# Designing a minibinder for an ATP synthase delta/epsilon protein

Our target is the ATP synthase F1 complex delta/epsilon subunit N-terminal domain-containing protein from Mesangiospermae.

Target sequence: MQILLVDMVIVPATTGQMGVLPGHVATIAELKPGVLSVHEGNDVTKYFVSSGFAFIHGNSVADIVAVEAVPVDRIDVNLVQKGLQDFTQKLNSASTDLEKAEAQIGVDVHSALNSALTG

Starting binder sequence: QNNSRPEVRIIKQTKGFPEFAREKRREFLRLNPDMDKDEVVEFVEEGLERIEKRLDVIVKIFDELVEKNQ

Predicted complex (target, then binder):
């Protein structure tokens, strides 16, 4: 568990990017795999989070609970680019709904990471 | 001062994720009693159903993407 005091957090919710500021109303969101951005002053720290939940409390506390969460700088950019290529090929050749769904997860994860690491 | 910043707790829970998420849901409902309990419970359970179907794919992807230090 990592605890941060922050000015803002941007959460990759299934409904879209969600900005959480102090005083945000209590809410719950489901996370999609993507980049979580933590803003403190001029610093932005990025985490790659998988599926999970954001529990946003009315007292300016947010719990980001994910199956996987890792600072983006721990990720091998070369493997991200290879994985994007591999999963795109799998998606293009997928024949069942299950194969398509799993390949789409791989494409979404690697695409989000590629954008975060190269953008 | 403190009311101008959210505190963010980033929690990775790979093993036992479904029950851990349920524990966090219970904590959330206790600390935010104005929330509709039935709606929050249903939201979490529906999300867990999706997550459980994808757990193995997600874990394998992360294992391959983080530099090998195992």
């Amino acid at each position: 568990m990592q605890i941060l005091l922050v000015d803002m957090v941007i959460v990759p919710a299934t409904t879209g990017q969600m900005g959480v500021l102090p005083g945000h109303v209590a809410t719950i969101a489901e996370l999609k795999p993507g980049v979580l951005s933590v803003h403190e002053g001029n610093d932005v720290t990025k985490y790659f989070v998988s599926s999970g939940f954001a529990f946003i409390h009315g007292n300016s506390v947010a719990d980001i609970v994910a199956v996987e969460a890792v600072p983006v700088d721990r990720i091998d950019v070369n493997l991200v680019q290879k994985g994007l290529q591999d999963f795109t090929q799998k998606l293009n050749s997928a024949s069942t709904d299950l194969e398509k769904a799993e390949a789409q997860i791989g494409v979404d994860v690697h695409s989000a990471l590629n954008s975060a690491l190269t953008g | 001062q403190n009311n101008s910043r959210p505190e963010v707790r980033i929690i990775k829970q790979t093993k036992g994720f479904p029950e851990f998420a349920r524990e966090k849901r219970r904590e959330f409902l206790r600390l935010n009693p104005d929330m509709d309990k039935d709606e929050v419970v249903e939201f979490v359970e529906e999300g867990l159903e999706r997550i459980e179907k994808r757990l193995d794919v997600i874990v394998k992807i992360f294992d391959e993407l983080v530099e090998k230090n195992q």

Every structure here is a computed model, and every binding outcome is a prediction drawn from those models rather than a measurement.

## Trial 1

We begin with N3Y, K12Q and L31N, and the variant's predicted affinity stays level with that of the incumbent, our best design so far. On the binder's strand, K12 forms a salt bridge with target E68. Glutamine replaces it with hydrogen bonds to E68 and the A69 backbone, so a neutral polar group may suffice. Binder N31 rests against target H57, while position 3 finds no lasting partner with either side chain.

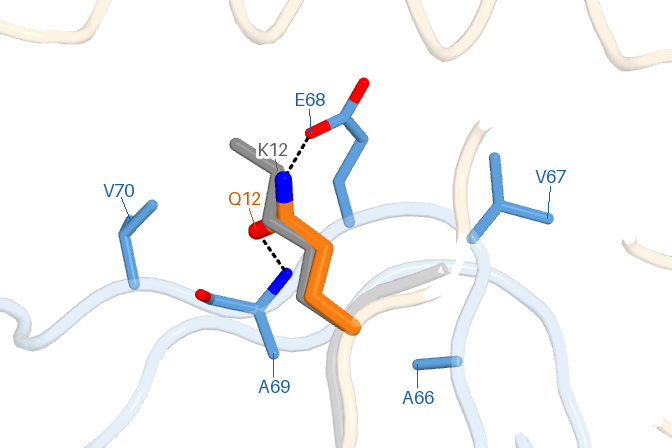
K12Q beside target E68 and A69, with the old side chain in gray, the new one in orange and target residues in blue. These views use one predicted model apiece and draw its polar contacts as dashes; a bond that most other predictions lack is treated as absent in the text.

## Trial 2

Once E7L, V8L and K12R are in the sequence, affinity is expected to be unchanged. Binder positions 7 and 8 keep their backbone hydrogen bonds to the target's strands. L7 loses touch with target V61, L8 reaches additional hydrophobic residues including target L4 and V38, and R12 preserves the E68 salt bridge. The extra packing brings no evident net gain.

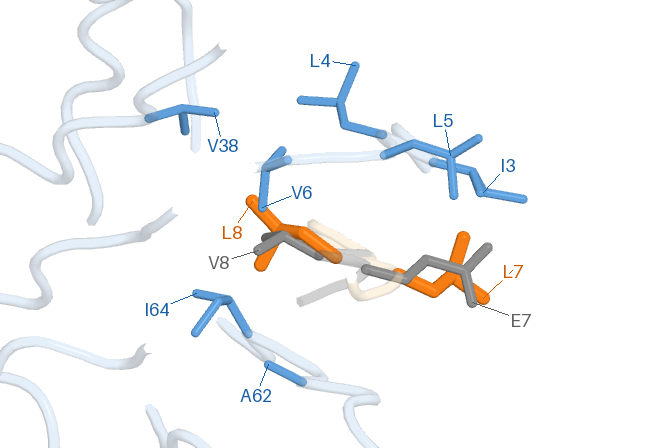
V8L and E7L near target I3, L4, L5, V38 and I64.

## Trial 3

G47A, R50L and R54Q yield a binder predicted to grip the target just as firmly as the incumbent. All sit in the binder's second helix. A47 settles against target E30 and F53, and Q54 adds a hydrogen bond to target S51, but L50 gives up the salt bridge to E30. Gains and losses may cancel, or each may matter little.

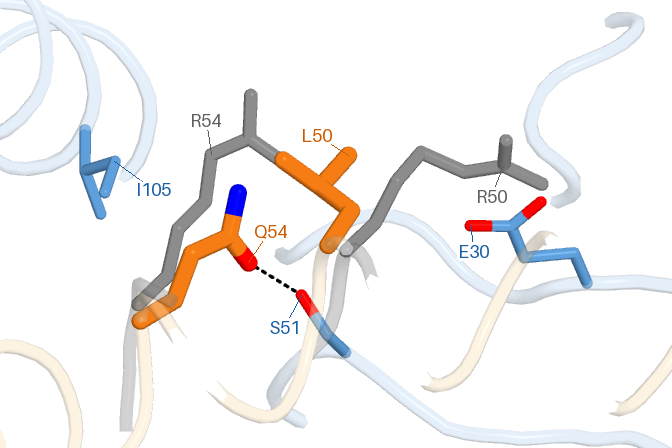
R54Q and R50L with target E30, S51 and I105.

## Trial 4

With R5H, K12Y and F28Q, affinity is estimated to be lower than the incumbent's. In the binder's first helix, F28 lies across target A26, T27, F55 and H57. Glutamine finds hydrogen bonds to the target backbone, but offers less nonpolar surface and leaves A26. Meanwhile Y12 loses the E68 salt bridge, and H5 makes no lasting contact. Positions 12 and 28 are both suspects, and we cannot separate them here.

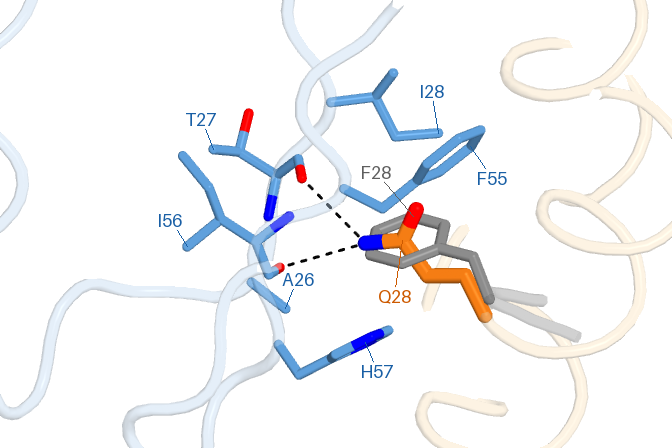
F28Q among target A26, T27, I28, F55, I56 and H57.

## Trial 5

As for I58V, the modeled binder holds the target just as the incumbent does. In the second helix, I58 only grazes target S50, S51 and E68. The smaller valine rests on S50, while binder I61 loses contact with target V109. The missing methyl group appears to matter little.

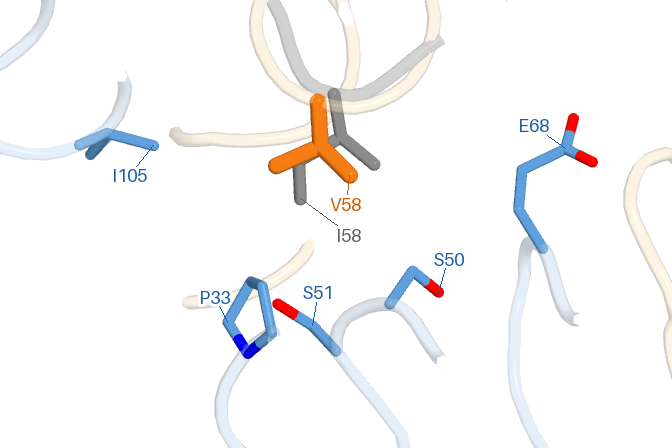
I58V near target S50, S51 and E68.

## Trial 6

The L55F variant's affinity probably stays level with the incumbent's. Leucine and phenylalanine both lean from the second helix onto target V67. The ring fits but finds no new partner, which may be why its bulk earns nothing.

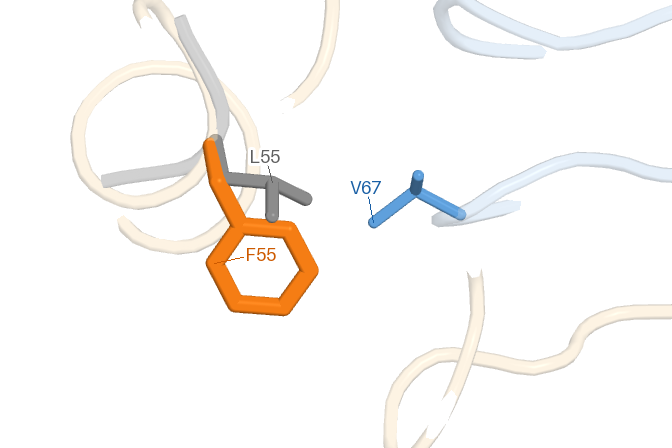
L55F beside target V67.

## Trial 7

With Q13N, L48M and V66A in place, predicted affinity is unchanged. Binder position 13, just past the strand, bonds to target A66 through its backbone, which asparagine does equally well. In the second helix, M48 draws back from target F53 and A66 lets go of target V70. Neighbors shift too, with binder F62 reaching target L113, perhaps offsetting the losses.

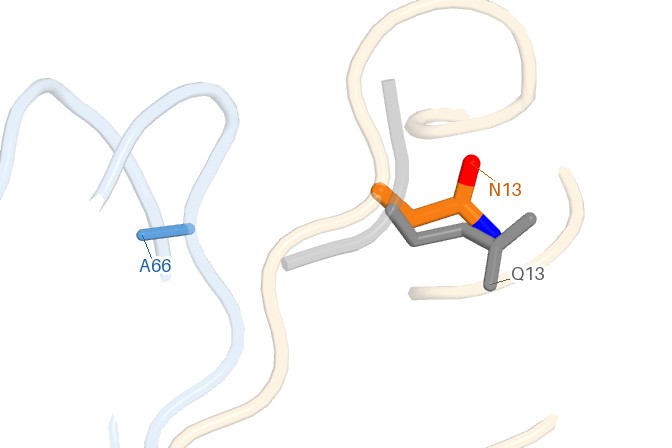
Q13N next to target A66.

## Trial 8

K12L yields a binder that is predicted to grip the target less firmly than the incumbent. Leucine can neither pair with the charge of target E68 nor hydrogen-bond to it, and merely brushes the nearby residues. Binder T14 also loses its hydrogen bonds to target V67 and E68. This substitution stands alone, so we can pin the decline on it. Recall that glutamine and arginine were tolerated, while tyrosine, which made no polar contact, appeared in a weaker variant. Position 12 seems to need a polar link to E68.

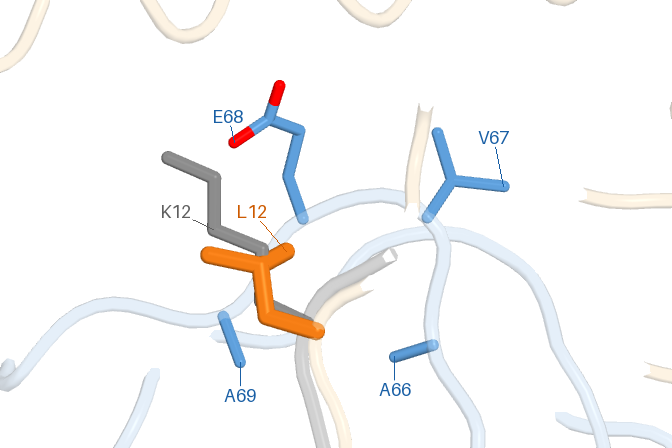
K12L with target A66, V67, E68 and A69.

## Trial 9

The variant carrying F28N, N32F and R50Q has an estimated affinity below the incumbent's. N28 hydrogen-bonds to target H57 but abandons target A26 and T27. In the following loop, F32 lies on target H57 and N59, sacrificing asparagine's hydrogen bonds to H57 and the G58 backbone. Q50 drops the E30 salt bridge, a loss tolerated in trial 3. That points toward positions 28 and 32, without telling us which.

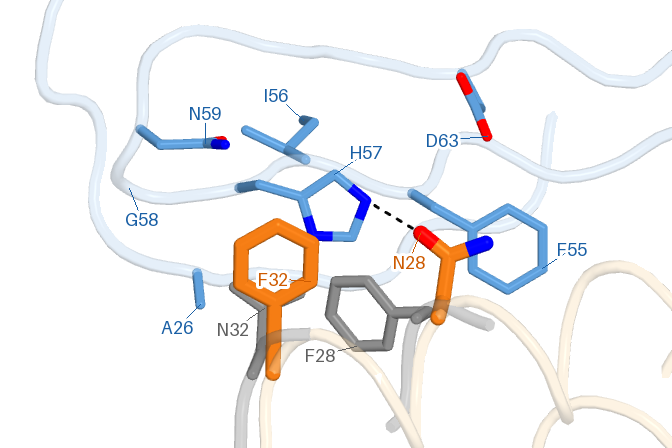
F28N and N32F near target A26, F55, H57, G58 and N59.

## Trial 10

Now take E7L alone: the model has it binding just like the incumbent. Leucine keeps the packing against target I3 and L5 and the backbone hydrogen bonds to S60 and A62, losing only V61. Glutamate's charge appears dispensable, as we might expect where the polar contacts come from the main chain.

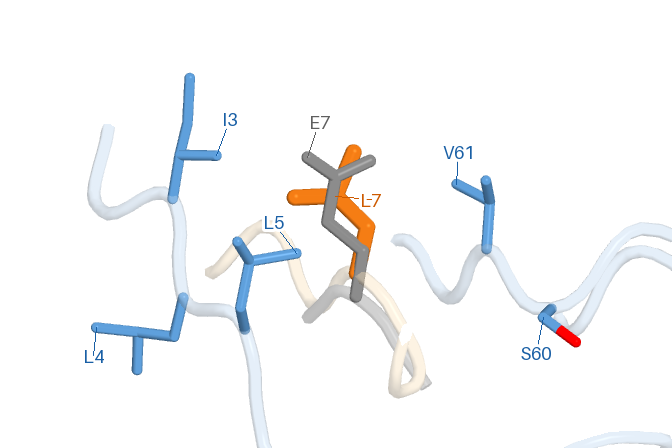
E7L with target I3, L5, S60 and V61.

## Trial 11

The P6I variant's predicted affinity rises above the incumbent's. At the start of the binder's strand, proline bonds to the backbone of target V6 and touches P22. Isoleucine keeps both contacts and also packs against target V6, V20 and S60, while binder R5 gains a hydrogen bond to the target L5 backbone. A branched hydrophobic side chain suits a strand, and plausibly covers this largely nonpolar patch better. We carry P6I forward in the new incumbent.

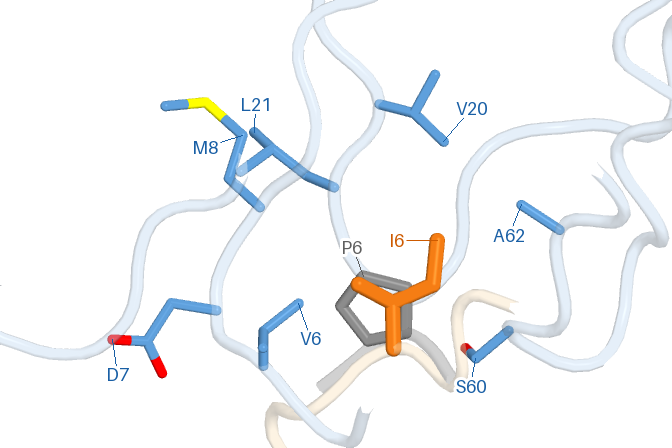
P6I among target V6, M8, V20, L21 and S60.

## Trial 12

Once K12R is added, affinity is expected to stay where it is. Arginine, like lysine, lies against target E68 and forms a salt bridge with it. Either long, positive side chain seems to supply the polar link.

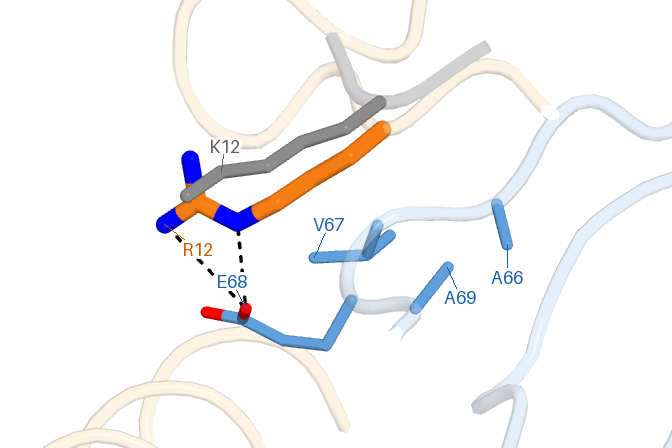
K12R beside target E68 and A69.

## Trial 13

V8L yields a binder computed to grip just as firmly as the incumbent. Valine at this strand position now touches target V9, and leucine extends to target L4, V38 and I64 as well. However, binder I6 shifts away from target V6 and S60 toward M8 and L21. The two side chains may be sharing limited room, so that packing is rearranged more than improved.

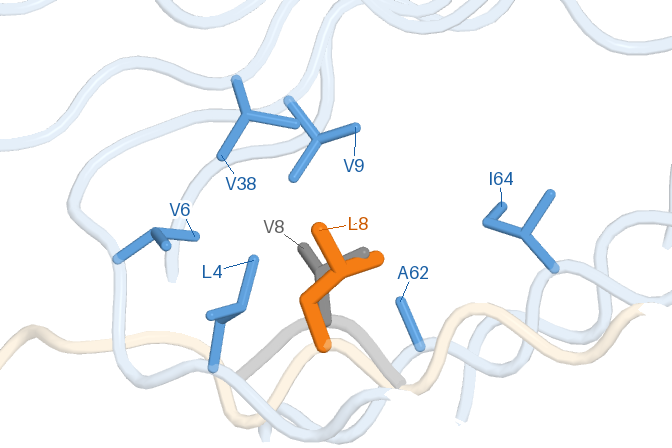
V8L among target L4, V9, V38 and I64.

## Trial 14

With V8L, K12R and V57T together, estimated affinity is close to the incumbent's. L8 and R12 repeat the contacts they made separately, including the shift of binder I6. In the second helix, T57 touches target I105 where valine touched E102. Threonine's similar shape may explain why it is accepted.

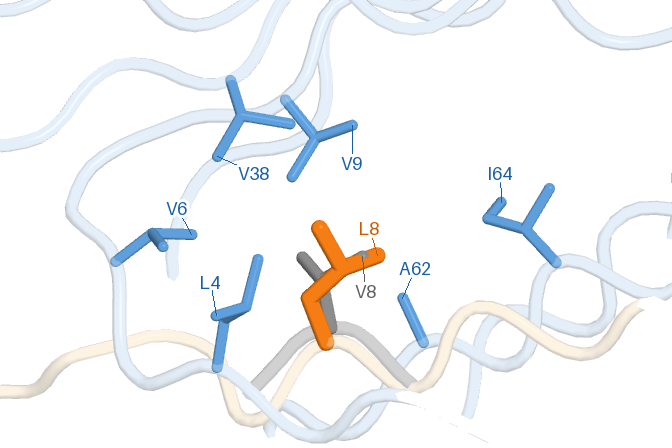
V8L with target L4, V6, V9, V38, A62 and I64.

## Trial 15

As for S4T, it is predicted to bind just like the incumbent. This residue sits in the binder's N-terminal loop, where both serine and threonine only skim target V6, D7 and P22. The added methyl group seems to have little to hold.

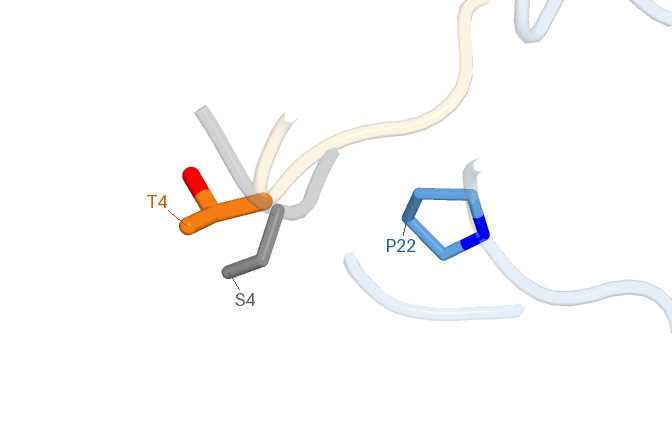
S4T near target P22.

## Trial 16

The variant with E27M, F28L and V66T probably matches the incumbent's affinity. M27 removes a negative charge near target D63. L28 keeps target F55 and H57 but releases A26 and T27, and binder N32 loses its hydrogen bond to H57. T66 retains target V70 but not R74. Leucine at 28 is tolerated, whereas glutamine and asparagine appeared in weaker variants. That suggests hydrophobic character matters, though relief of charge repulsion could be masking a cost.

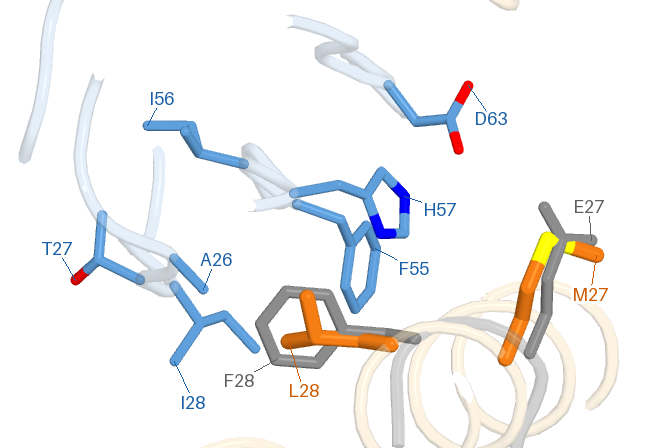
F28L and E27M near target A26, T27, F55, H57 and D63.

## Trial 17

Once S4A, K24Q and E64V are introduced, predicted affinity is unchanged. In the first helix, Q24 gives up lysine's salt bridge to target D63 but still lies against target F55 and V65. A4 rests on target P22, and position 64 remains only marginally in touch with target L79. The salt bridge looks expendable in this combination.

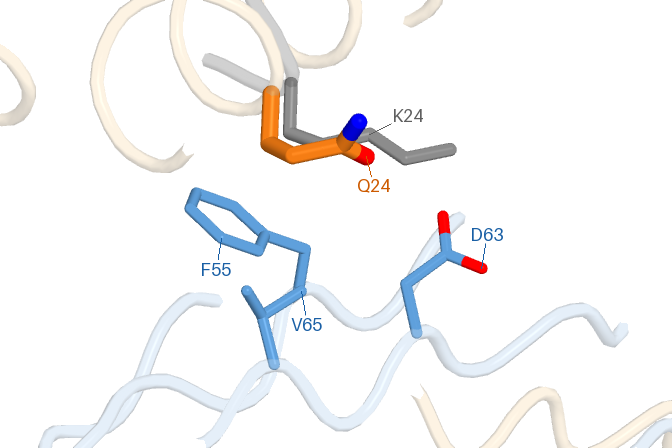
K24Q with target F55, D63 and V65.

## Trial 18

T14P, L55I and V66L yield a binder predicted to grip the target more firmly than the incumbent. In the loop after the strand, P14 forfeits threonine's hydrogen bonds to target V67 and E68. I55 stays on target V67, and L66 keeps V70 while leaving R74. Around them, binder K12 reaches target A69, R54 hydrogen-bonds to target S51, and I58 meets target V67.

The contacts do not clearly explain the gain. Proline may stiffen the loop, or the helix may seat better, but no substitution here is tested alone. All three are carried forward.

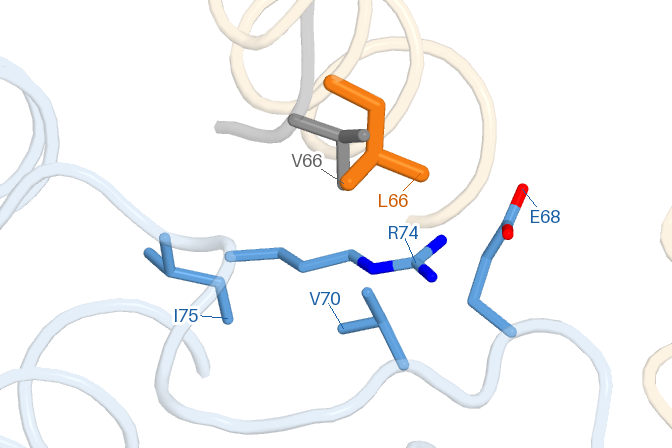
V66L near target E68, V70, R74 and I75.

## What this target wants from a binder

The best design overall combines P6I, T14P, L55I and V66L. Its predicted binding is far better than the starting design's, and its interface is modeled with confidence.

Final binder sequence: QNNSRIEVRIIKQPKGFPEFAREKRREFLRLNPDMDKDEVVEFVEEGLERIEKRIDVIVKIFDELLEKNQ

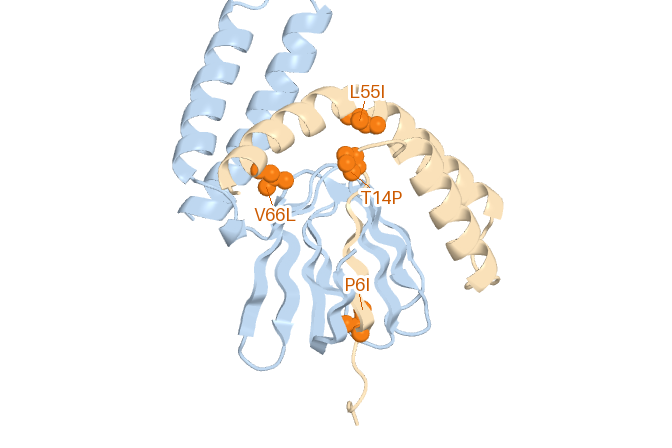
The whole final complex, with the target in pale blue, the binder in pale orange and side chains that differ from the start as orange spheres.

The predictions favor a binder whose residues 6 to 13 pair through their backbone with the target's strands. Position 6 does better with isoleucine than proline, reaching target V6 and V20. Position 12 wants a polar partner for target E68: lysine, arginine or, apparently, glutamine. Avoid leucine there, and be wary of tyrosine.

In the helices, the models favor hydrophobic cover. Binder F17 and F43 lie on target F53, and binder I61, F62 and L65 meet a surface including target F87, F48 and L79, although these positions are never varied. Keep position 28 hydrophobic against target F55 and H57, and be cautious about replacing binder N32, which hydrogen-bonds to that edge. P14, I55 and L66 are supported only as a set.

Finally, extra bulk at binder positions 8 and 55 brings no predicted gain, and the salt bridges from positions 24 and 50 appear negotiable. The predictions favor keeping the polar link at position 12 and a branched hydrophobic side chain at position 6.